Client: The target is a BON domain protein from Anatilimnocola aggregata, possibly just one domain of it: MKSSAPMRTMVNEADAELAHQVKRSLNTNRSGFQRIDVQVDAGAVRLTGLVRSYFLRQVAVSITKQVSGVRQVLDELAVDCNEGAHCTH

The starting nanobody is: QVKLQQSGGGLVQPGGSLRLSCAASESISGLNYMGWYRQAPGNQRELVATIGSGGGTDYADSVKGRFTISRDNAKNTVYLQMNNLEPGDTAVYYCNLLKITRSARVDDYWGQGTQVTVSS

A model of the two together, with the target as the first chain:
């Protein structure tokens, strides 16, 4: 039995514009957010990738939540901090 | 992987003009946004202008009326025409490409940067 490929939801312009706005808001900050990947589905924004501290993770999520049209943020960021004292809340 | 090659920067007097170019190494299909950011030493990077694959443009308030973004799809190139330049426009300018995949993921690409210096 051959399964058919799943029907993909086409990217609508609203989700594309939201993805654009989120990514450009992150890009307007310091370069510490360049490794953040953004995916949008019906106003839900998934953040994956890497940040250098728990503080920067909180900042990235906060920036994302403030973008007009974001209904929720799915925070799946990984924190890659060195073992120094700066990997704190 | 898409590479972005920038050109067109330099030194210019206040009131002068420059045109920046950013050529993509391959044809850009699907939903995408090309644009320009700039960063002066000691400052955060700021958005300058964007243009979507549908032709829509957006500009930072500080450059409206002076800068014009355009694209030539046959050449896979985006341009920033910069008129009435001011010392405050001095910065490294970075070209950016955001591709939106069919799964609504953003693929993010950056040019190497080009210096613009506005001084007498």
């Amino acid at each position: 039995m051959k399964s058919s490929a799943p029907m993909r939801t086409m990217v609508n312009e609203a989700d594309a514009e939201l993805a654009h706005q989120v990514k450009r808001s992150l890009n307007t900050n310091r370069s510490g957010f360049q490794r953040i990947d953004v995916q949008v589905d019906a106003g839900a924004v998934r953040l994956t990738g890497l940040v250098r501290s728990y503080f920067l993770r909180q900042v990235a999520v906060s920036i994302t939540k403030q973008v007009s049209g974001v209904r929720q943020v799915l925070d799946e960021l990984a924190v890659d901090c060195n073992e120094g004292a700066h990997c704190t809340h | 992987q898409v590479k972005l090659q920038q050109s067109g920067g330099g030194l210019v007097q206040p009131g002068g003009s420059l045109r920046l170019s950013c050529a993509a190494s391959e044809s850009i299909s699907g939903l995408n946004y090309m644009g320009w950011y700039r960063q002066a030493p000691g400052n955060q990077r700021e958005l300058v202008a964007t243009i979507g694959s549908g032709g829509g443009t957006d500009y930072a308030d500080s450059v409206k009326g002076r800068f014009t973004i355009s694209r030539d799809n046959a050449k896979n190139t985006v341009y920033l025409q910069m008129n009435n330049l001011e010392p405050g426009d001095t910065a490294v300018y970075y070209c950016n490409l955001l591709k939106i995949t069919r799964s609504a993921r953003v693929d993010d690409y950056w040019g190497q940067g080009t210096q613009v210096t506005v001084s007498s």

Where do they meet?

Consultant: Mainly along a target helix that includes Ala16, His20, Lys23, Arg24 and Asn27, and at a strand running from Val38 to Val40. Numbering is sequential along each chain, not by an antibody scheme. Every structure and outcome here is a computed prediction, unconfirmed by measurement. Each candidate is a mutated nanobody compared with the reference, the best design so far.

Client: What do Ser103Asp and Asp108Tyr do together in CDR3?

Consultant: The predicted effect is strongly negative. In the reference, the backbone of Ser103 hydrogen-bonds to target Gln39, and Asp108 forms a salt bridge with target Lys23. The candidate cannot be placed reliably, and either mutation could be responsible.

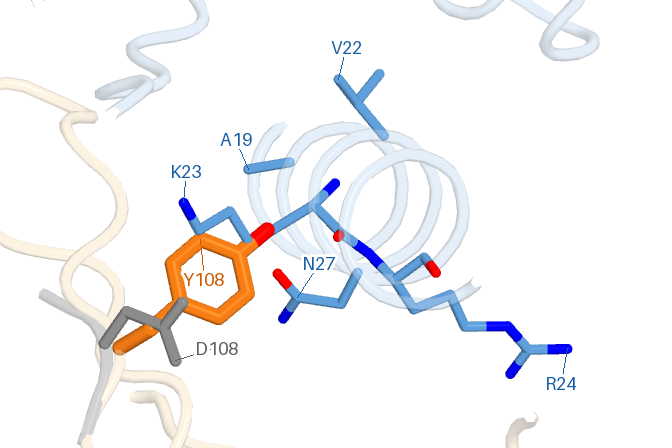
Asp108Tyr overlaid on the reference pose near Lys23 and Asn27, with the old side chain gray, the new one orange and target residues blue. Throughout, dashed lines are the polar contacts of just the one model drawn; the description keeps to bonds found in a majority of the models.

Client: And Ile100Val with Asp108Ser?

Consultant: The modelled interface deteriorates sharply, leaving no dependable binding position. Ile100 in CDR3 rests against target Ala16. Shortening both side chains might weaken that contact and the link to Lys23 at once.

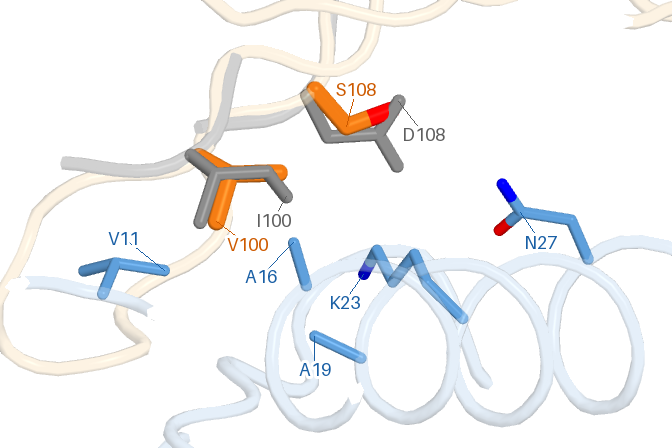
Ile100Val and Asp108Ser overlaid on the reference pose near target Ala16 and Lys23.

Client: What about Arg102Ile with Asp108Tyr?

Consultant: By the model, it is much less likely to bind. Arg102 in CDR3 lies against target Arg8, and the new contacts are too uncertain to read. Suspicion falls on the recurring changes at 108, but none is isolated.

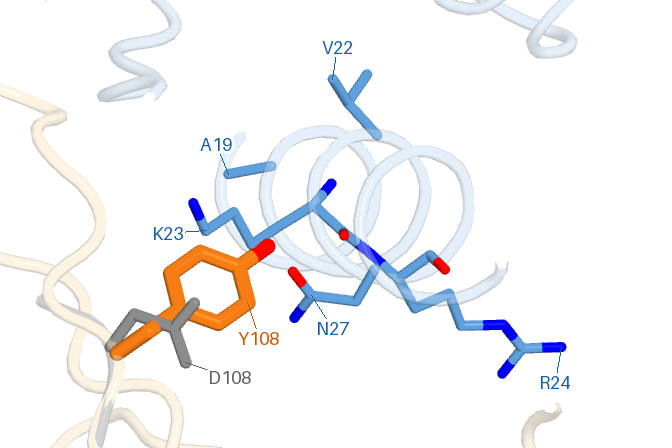
Asp108Tyr overlaid on the reference pose near target Lys23, Arg24 and Asn27.

Client: How do Ser103Gln and Ala104Phe fare?

Consultant: Their predicted effect is heavily negative. Both CDR3 positions meet the target strand: Ser103 bonds to Gln39, while Ala104 nestles against Val40 and pairs with it backbone to backbone. Larger side chains may obstruct that close approach, though no trustworthy arrangement emerges to show it.

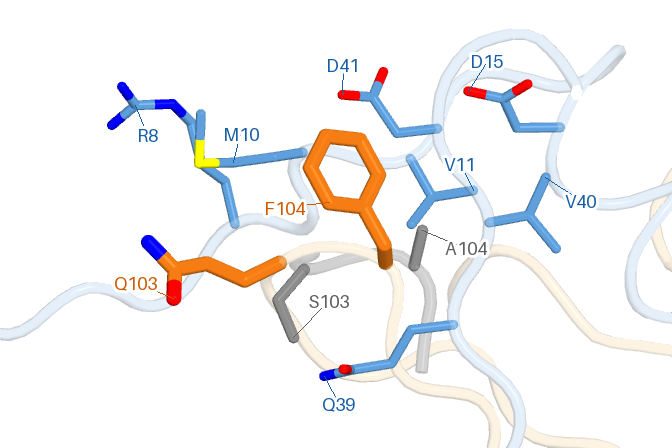
Ser103Gln and Ala104Phe beside target Asp15, Gln39 and Val40.

Client: What does Tyr33Phe do in CDR1?

Consultant: The predicted effect is about neutral, so the reference stays. Removing the hydroxyl costs a hydrogen bond to target Glu17, but the ring still leans on target His20. The ring appears to matter more.

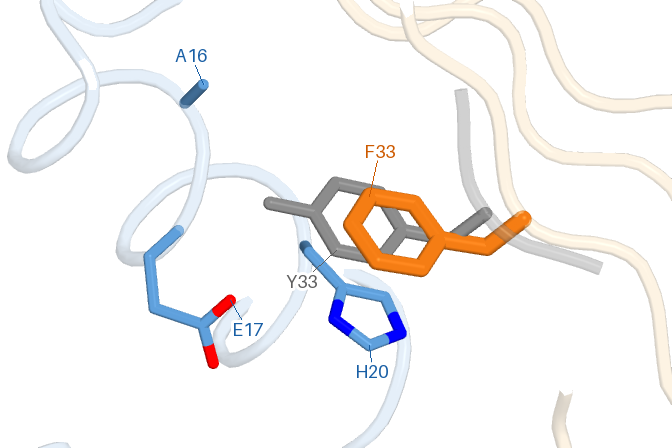
Tyr33Phe with target Ala16, Glu17 and His20.

Client: And Tyr33Glu?

Consultant: The modelled interface deteriorates severely, with no credible placement. Glutamate removes the ring from His20 and could bring a negative charge near the target's acidic Glu17.

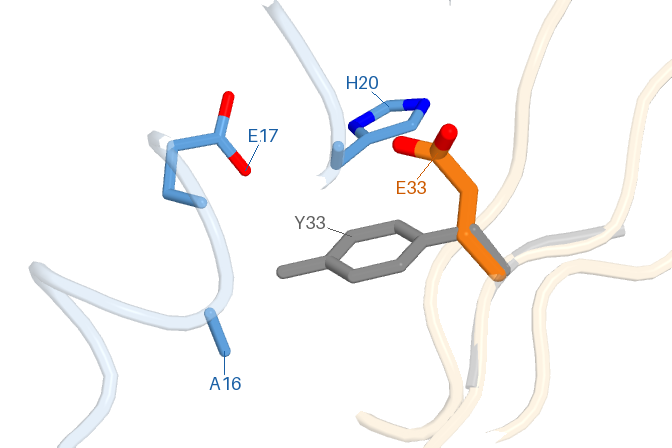
Tyr33Glu overlaid on the reference pose near target Glu17 and His20.

Client: What about the opposite charge, Tyr33Lys?

Consultant: That candidate is far less likely to bind, by the model, and its position is also unresolved. Lysine could in principle pair with Glu17. Since both charges fare poorly while phenylalanine is tolerated, losing the aromatic surface against His20 is the likelier explanation.

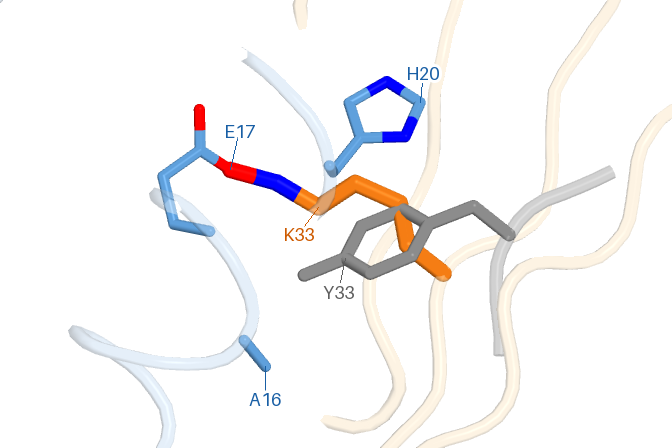
Tyr33Lys with target Ala16, Glu17 and His20.

Client: How about Arg102Pro with Asp108Leu?

Consultant: The predicted effect is strongly negative, and the complex is too uncertain to inspect. Proline may constrain CDR3 near target Arg8, while leucine cannot form a salt bridge with Lys23. Their contributions cannot be separated.

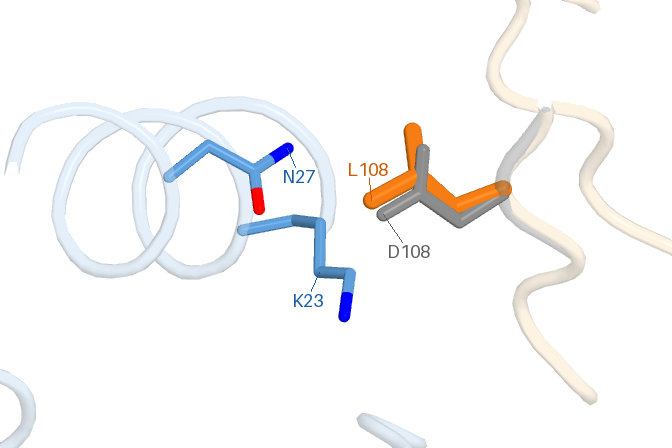
Asp108Leu overlaid on the reference pose near target Lys23 and Asn27.

Client: What happens with Leu98Met in CDR3?

Consultant: The modelled interface improves, making this the new reference. Leucine touches target Lys23, whereas methionine reaches Arg24 too. Its flexible, unbranched side chain probably suits the hydrocarbon stems of those residues. Elsewhere, nanobody Arg45 gains a hydrogen bond to target Gln34, and nanobody Val106 loses side-chain contact with target Val38.

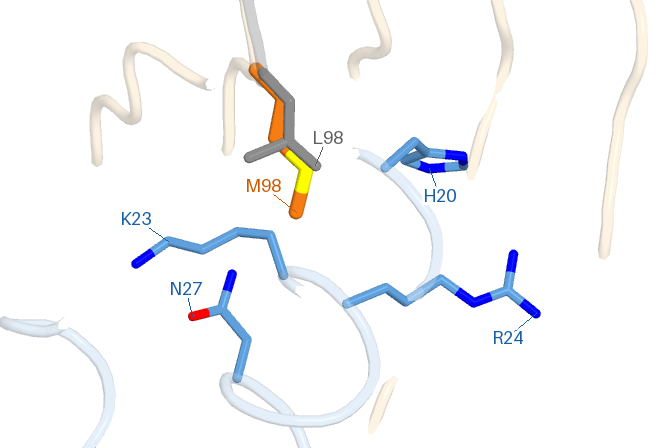
Leu98Met with target His20, Lys23, Arg24 and Asn27.

Client: And Arg105Lys, also in CDR3?

Consultant: The modelled interface is about as good as before, and the mutation is not kept. Either long, basic side chain lies along target Gln39. Nanobody Leu31, Met98 and Arg102 gain contacts with target Val11, His20 and Thr9 respectively, while Asp108 sits less snugly against Lys23, with no net benefit.

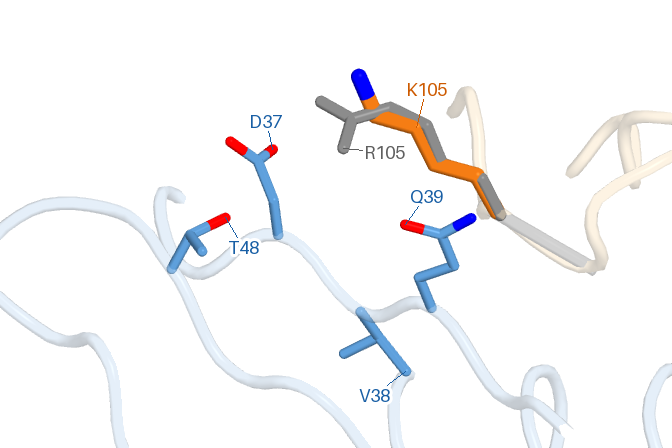
Arg105Lys with target Asp37, Val38 and Gln39.

Client: What do Leu31Ile and Asp108Gln give?

Consultant: A positive predicted effect, and both join Met98 in the reference. Leu31 in CDR1 only grazes target Ala16, whereas isoleucine settles against Val11, Glu13 and Ala16. Gln108 gives up the salt bridge but stays against Lys23 and hydrogen-bonds to target Asn27, so a negative charge there is evidently not essential.

Nanobody Tyr37 also gains a hydrogen bond to Asn27, and Thr50 and Met98 meet target His20, while nanobody Arg45 and Trp110 lose touch with target Gln34. Neither mutation can take sole credit.

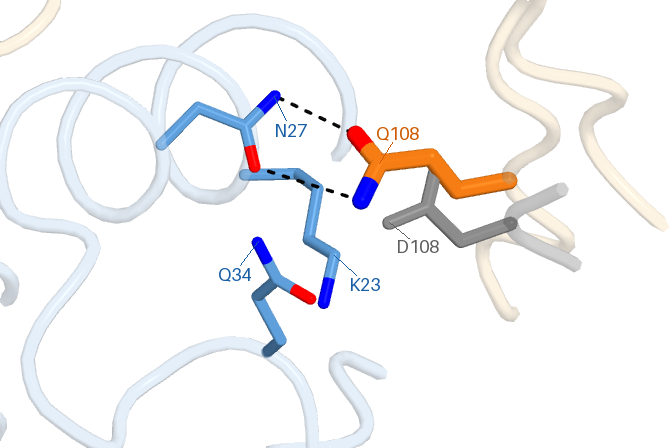
Asp108Gln with target Lys23, Asn27 and Gln34.

Client: What about Thr50Asp with Arg102Asn?

Consultant: By the model, this candidate is more likely to bind, and it becomes the reference. Thr50 in CDR2 simply touches target His20, while aspartate hydrogen-bonds to it and forms a salt bridge with Arg24. Arg102 only skims the target loop from Thr9 to Val11, while asparagine sits against Thr9 and hydrogen-bonds to its backbone. Both short polar groups find partners, so either or both may help.

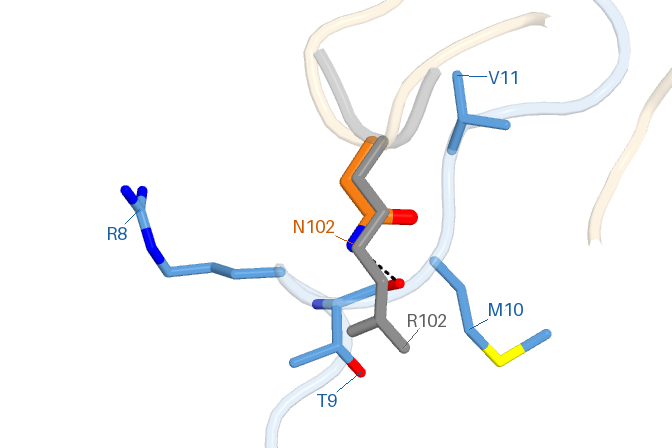
Arg102Asn with target Arg8, Thr9, Met10 and Val11.

Client: And Asp50Ala with Val106Ser?

Consultant: The modelled interface deteriorates greatly, with no reliable placement. Alanine cannot make Asp50's bonds to His20 and Arg24. Val106 in CDR3 fits among target Ala19, Lys23 and Val38, pairing with the Val38 backbone, and small, polar serine probably fills that space poorly. Either loss might suffice.

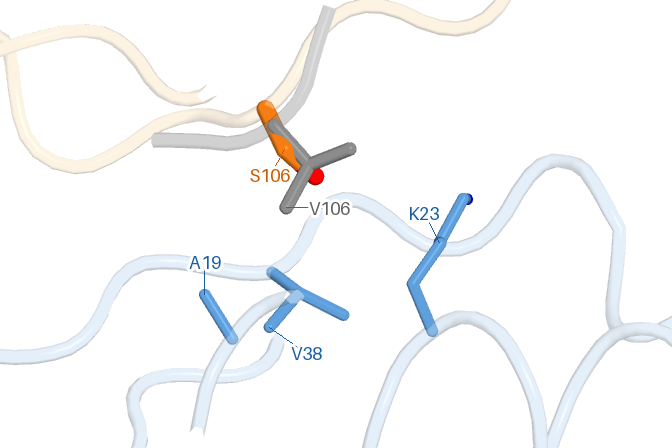
Val106Ser overlaid on the reference pose near target Ala19, Lys23 and Val38.

Client: What does Val106Phe do alone?

Consultant: Its predicted effect is strongly negative. The ring lies against target Ala19 and His20, abandoning Lys23 and Val38, backbone pairing included. Nanobody Ile31 also loses Val11, Asn102 loses its snug fit against Thr9, and Ser103 loses a hydrogen bond to Gln39. Phenylalanine seems too large for the space between helix and strand.

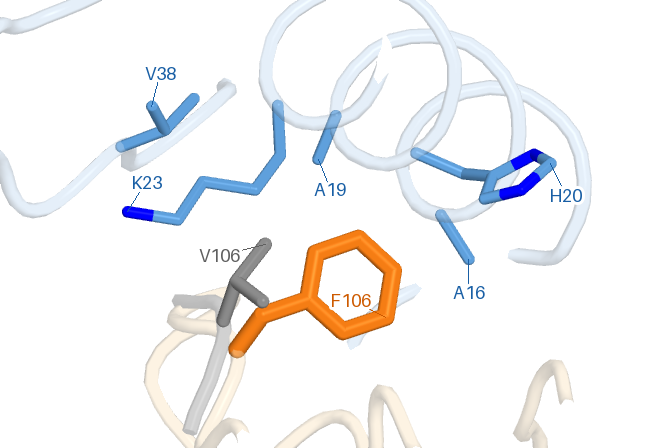
Val106Phe with target Ala19, His20, Lys23 and Val38.

Client: How do Tyr33Arg and Asp50Gln fare?

Consultant: The candidate is much less likely to bind, by the model, and has no clear docking position. It removes both the ring against target His20 and the charge paired with Arg24. That fits the earlier results at 33, without isolating either mutation.

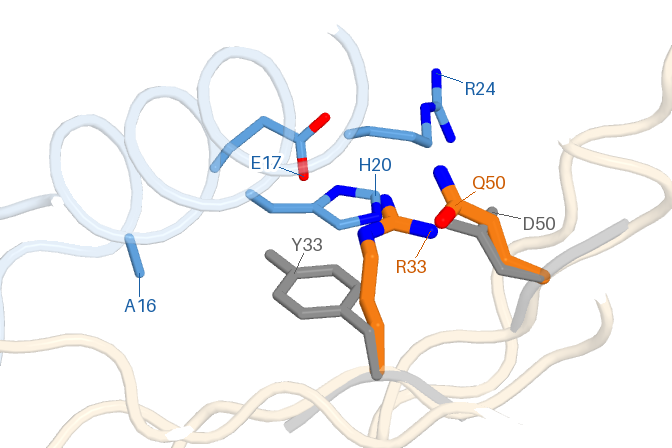
Tyr33Arg and Asp50Gln overlaid on the reference pose near target Glu17, His20 and Arg24.

Client: And Arg105Thr with Val106Phe?

Consultant: The modelled interface deteriorates markedly. Threonine keeps the contact with target Gln39, but phenylalanine again leaves Lys23 and Val38, now touching Ala16, Ala19 and His20. The same losses at Val11, Thr9 and Gln39 recur. Given its result alone, Val106Phe is the probable cause.

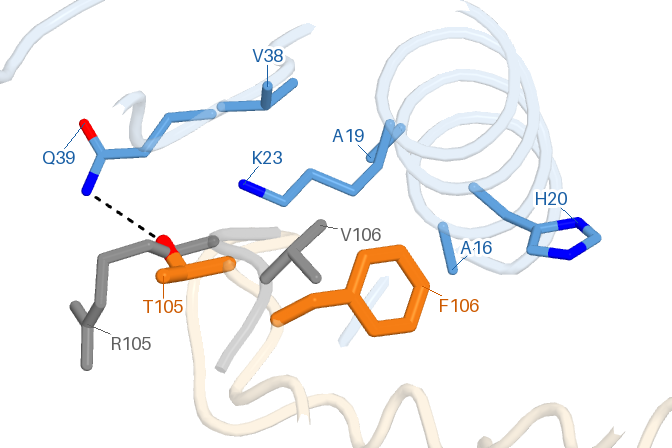
Arg105Thr and Val106Phe with target Ala19, His20, Val38 and Gln39.

Client: What about Asp58Ala in CDR2?

Consultant: The predicted effect is essentially neutral, and the reference keeps Asp58. Its salt bridge with target Arg24 gives way to a faint contact. Perhaps that costs little because nanobody Asp50 also pairs with Arg24.

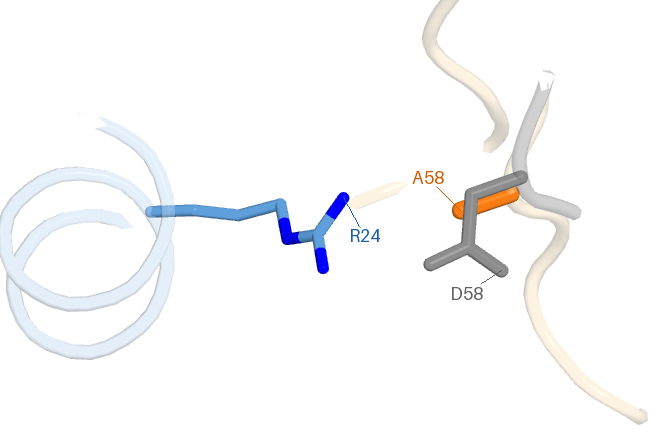
Asp58Ala beside target Arg24.

Client: And Asp58Ser with Asn96Glu?

Consultant: The predicted effect is sharply negative. Ser58 has no lasting target contact. Asn96 in CDR3 only brushes target Asn27, and glutamate forms a salt bridge with Arg24 instead. However, nanobody Gln108 loses Lys23 and its bond to Asn27, and Tyr37 loses target Thr28. Since alanine is tolerated at 58, Glu96 disturbing its neighbors is a plausible, unproven cause.

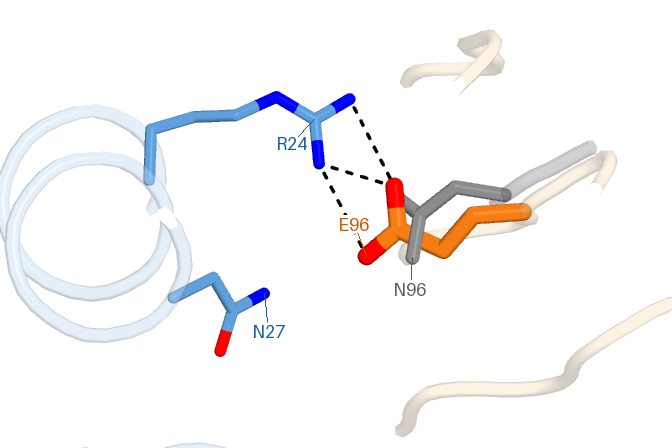
Asn96Glu with target Arg24 and Asn27.

Client: Which design is best overall?

Consultant: The one carrying Leu31Ile, Thr50Asp, Leu98Met, Arg102Asn and Asp108Gln. By the model, it is far more likely to bind than the start, and its interface is confidently predicted: QVKLQQSGGGLVQPGGSLRLSCAASESISGINYMGWYRQAPGNQRELVADIGSGGGTDYADSVKGRFTISRDNAKNTVYLQMNNLEPGDTAVYYCNLMKITNSARVDQYWGQGTQVTVSS

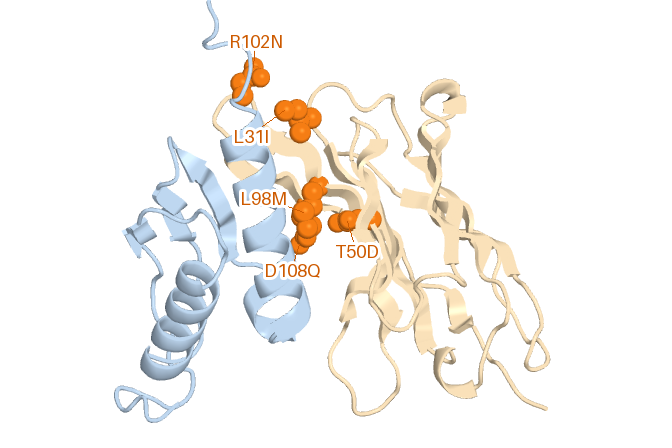
The whole final complex, with the target pale blue, the nanobody pale orange and side chains that differ from the start as orange spheres.

Client: So what does this target want from a binder?

Consultant: Along the target helix, the predictions favor an aromatic ring at nanobody position 33 against His20 and a flexible methionine at 98 across His20, Lys23 and Arg24. At the target strand, they favor backbone pairing with Val40 and Val38, with a small residue at 104 and a compact hydrophobic valine at 106.

With support only from paired mutations, they also favor isoleucine at 31 near Val11 and Ala16, aspartate at 50 for His20 and Arg24, asparagine at 102 for the Thr9 backbone, and glutamine at 108 for Lys23 and Asn27. Position 105 accepts lysine, and 58 accepts alanine with Asp50 present.

The predictions argue against charge at 33, a bulky ring at 106, and enlarging 103 and 104 together. They also disfavor gaining a salt bridge to Arg24 at the expense of the contacts around Asn27.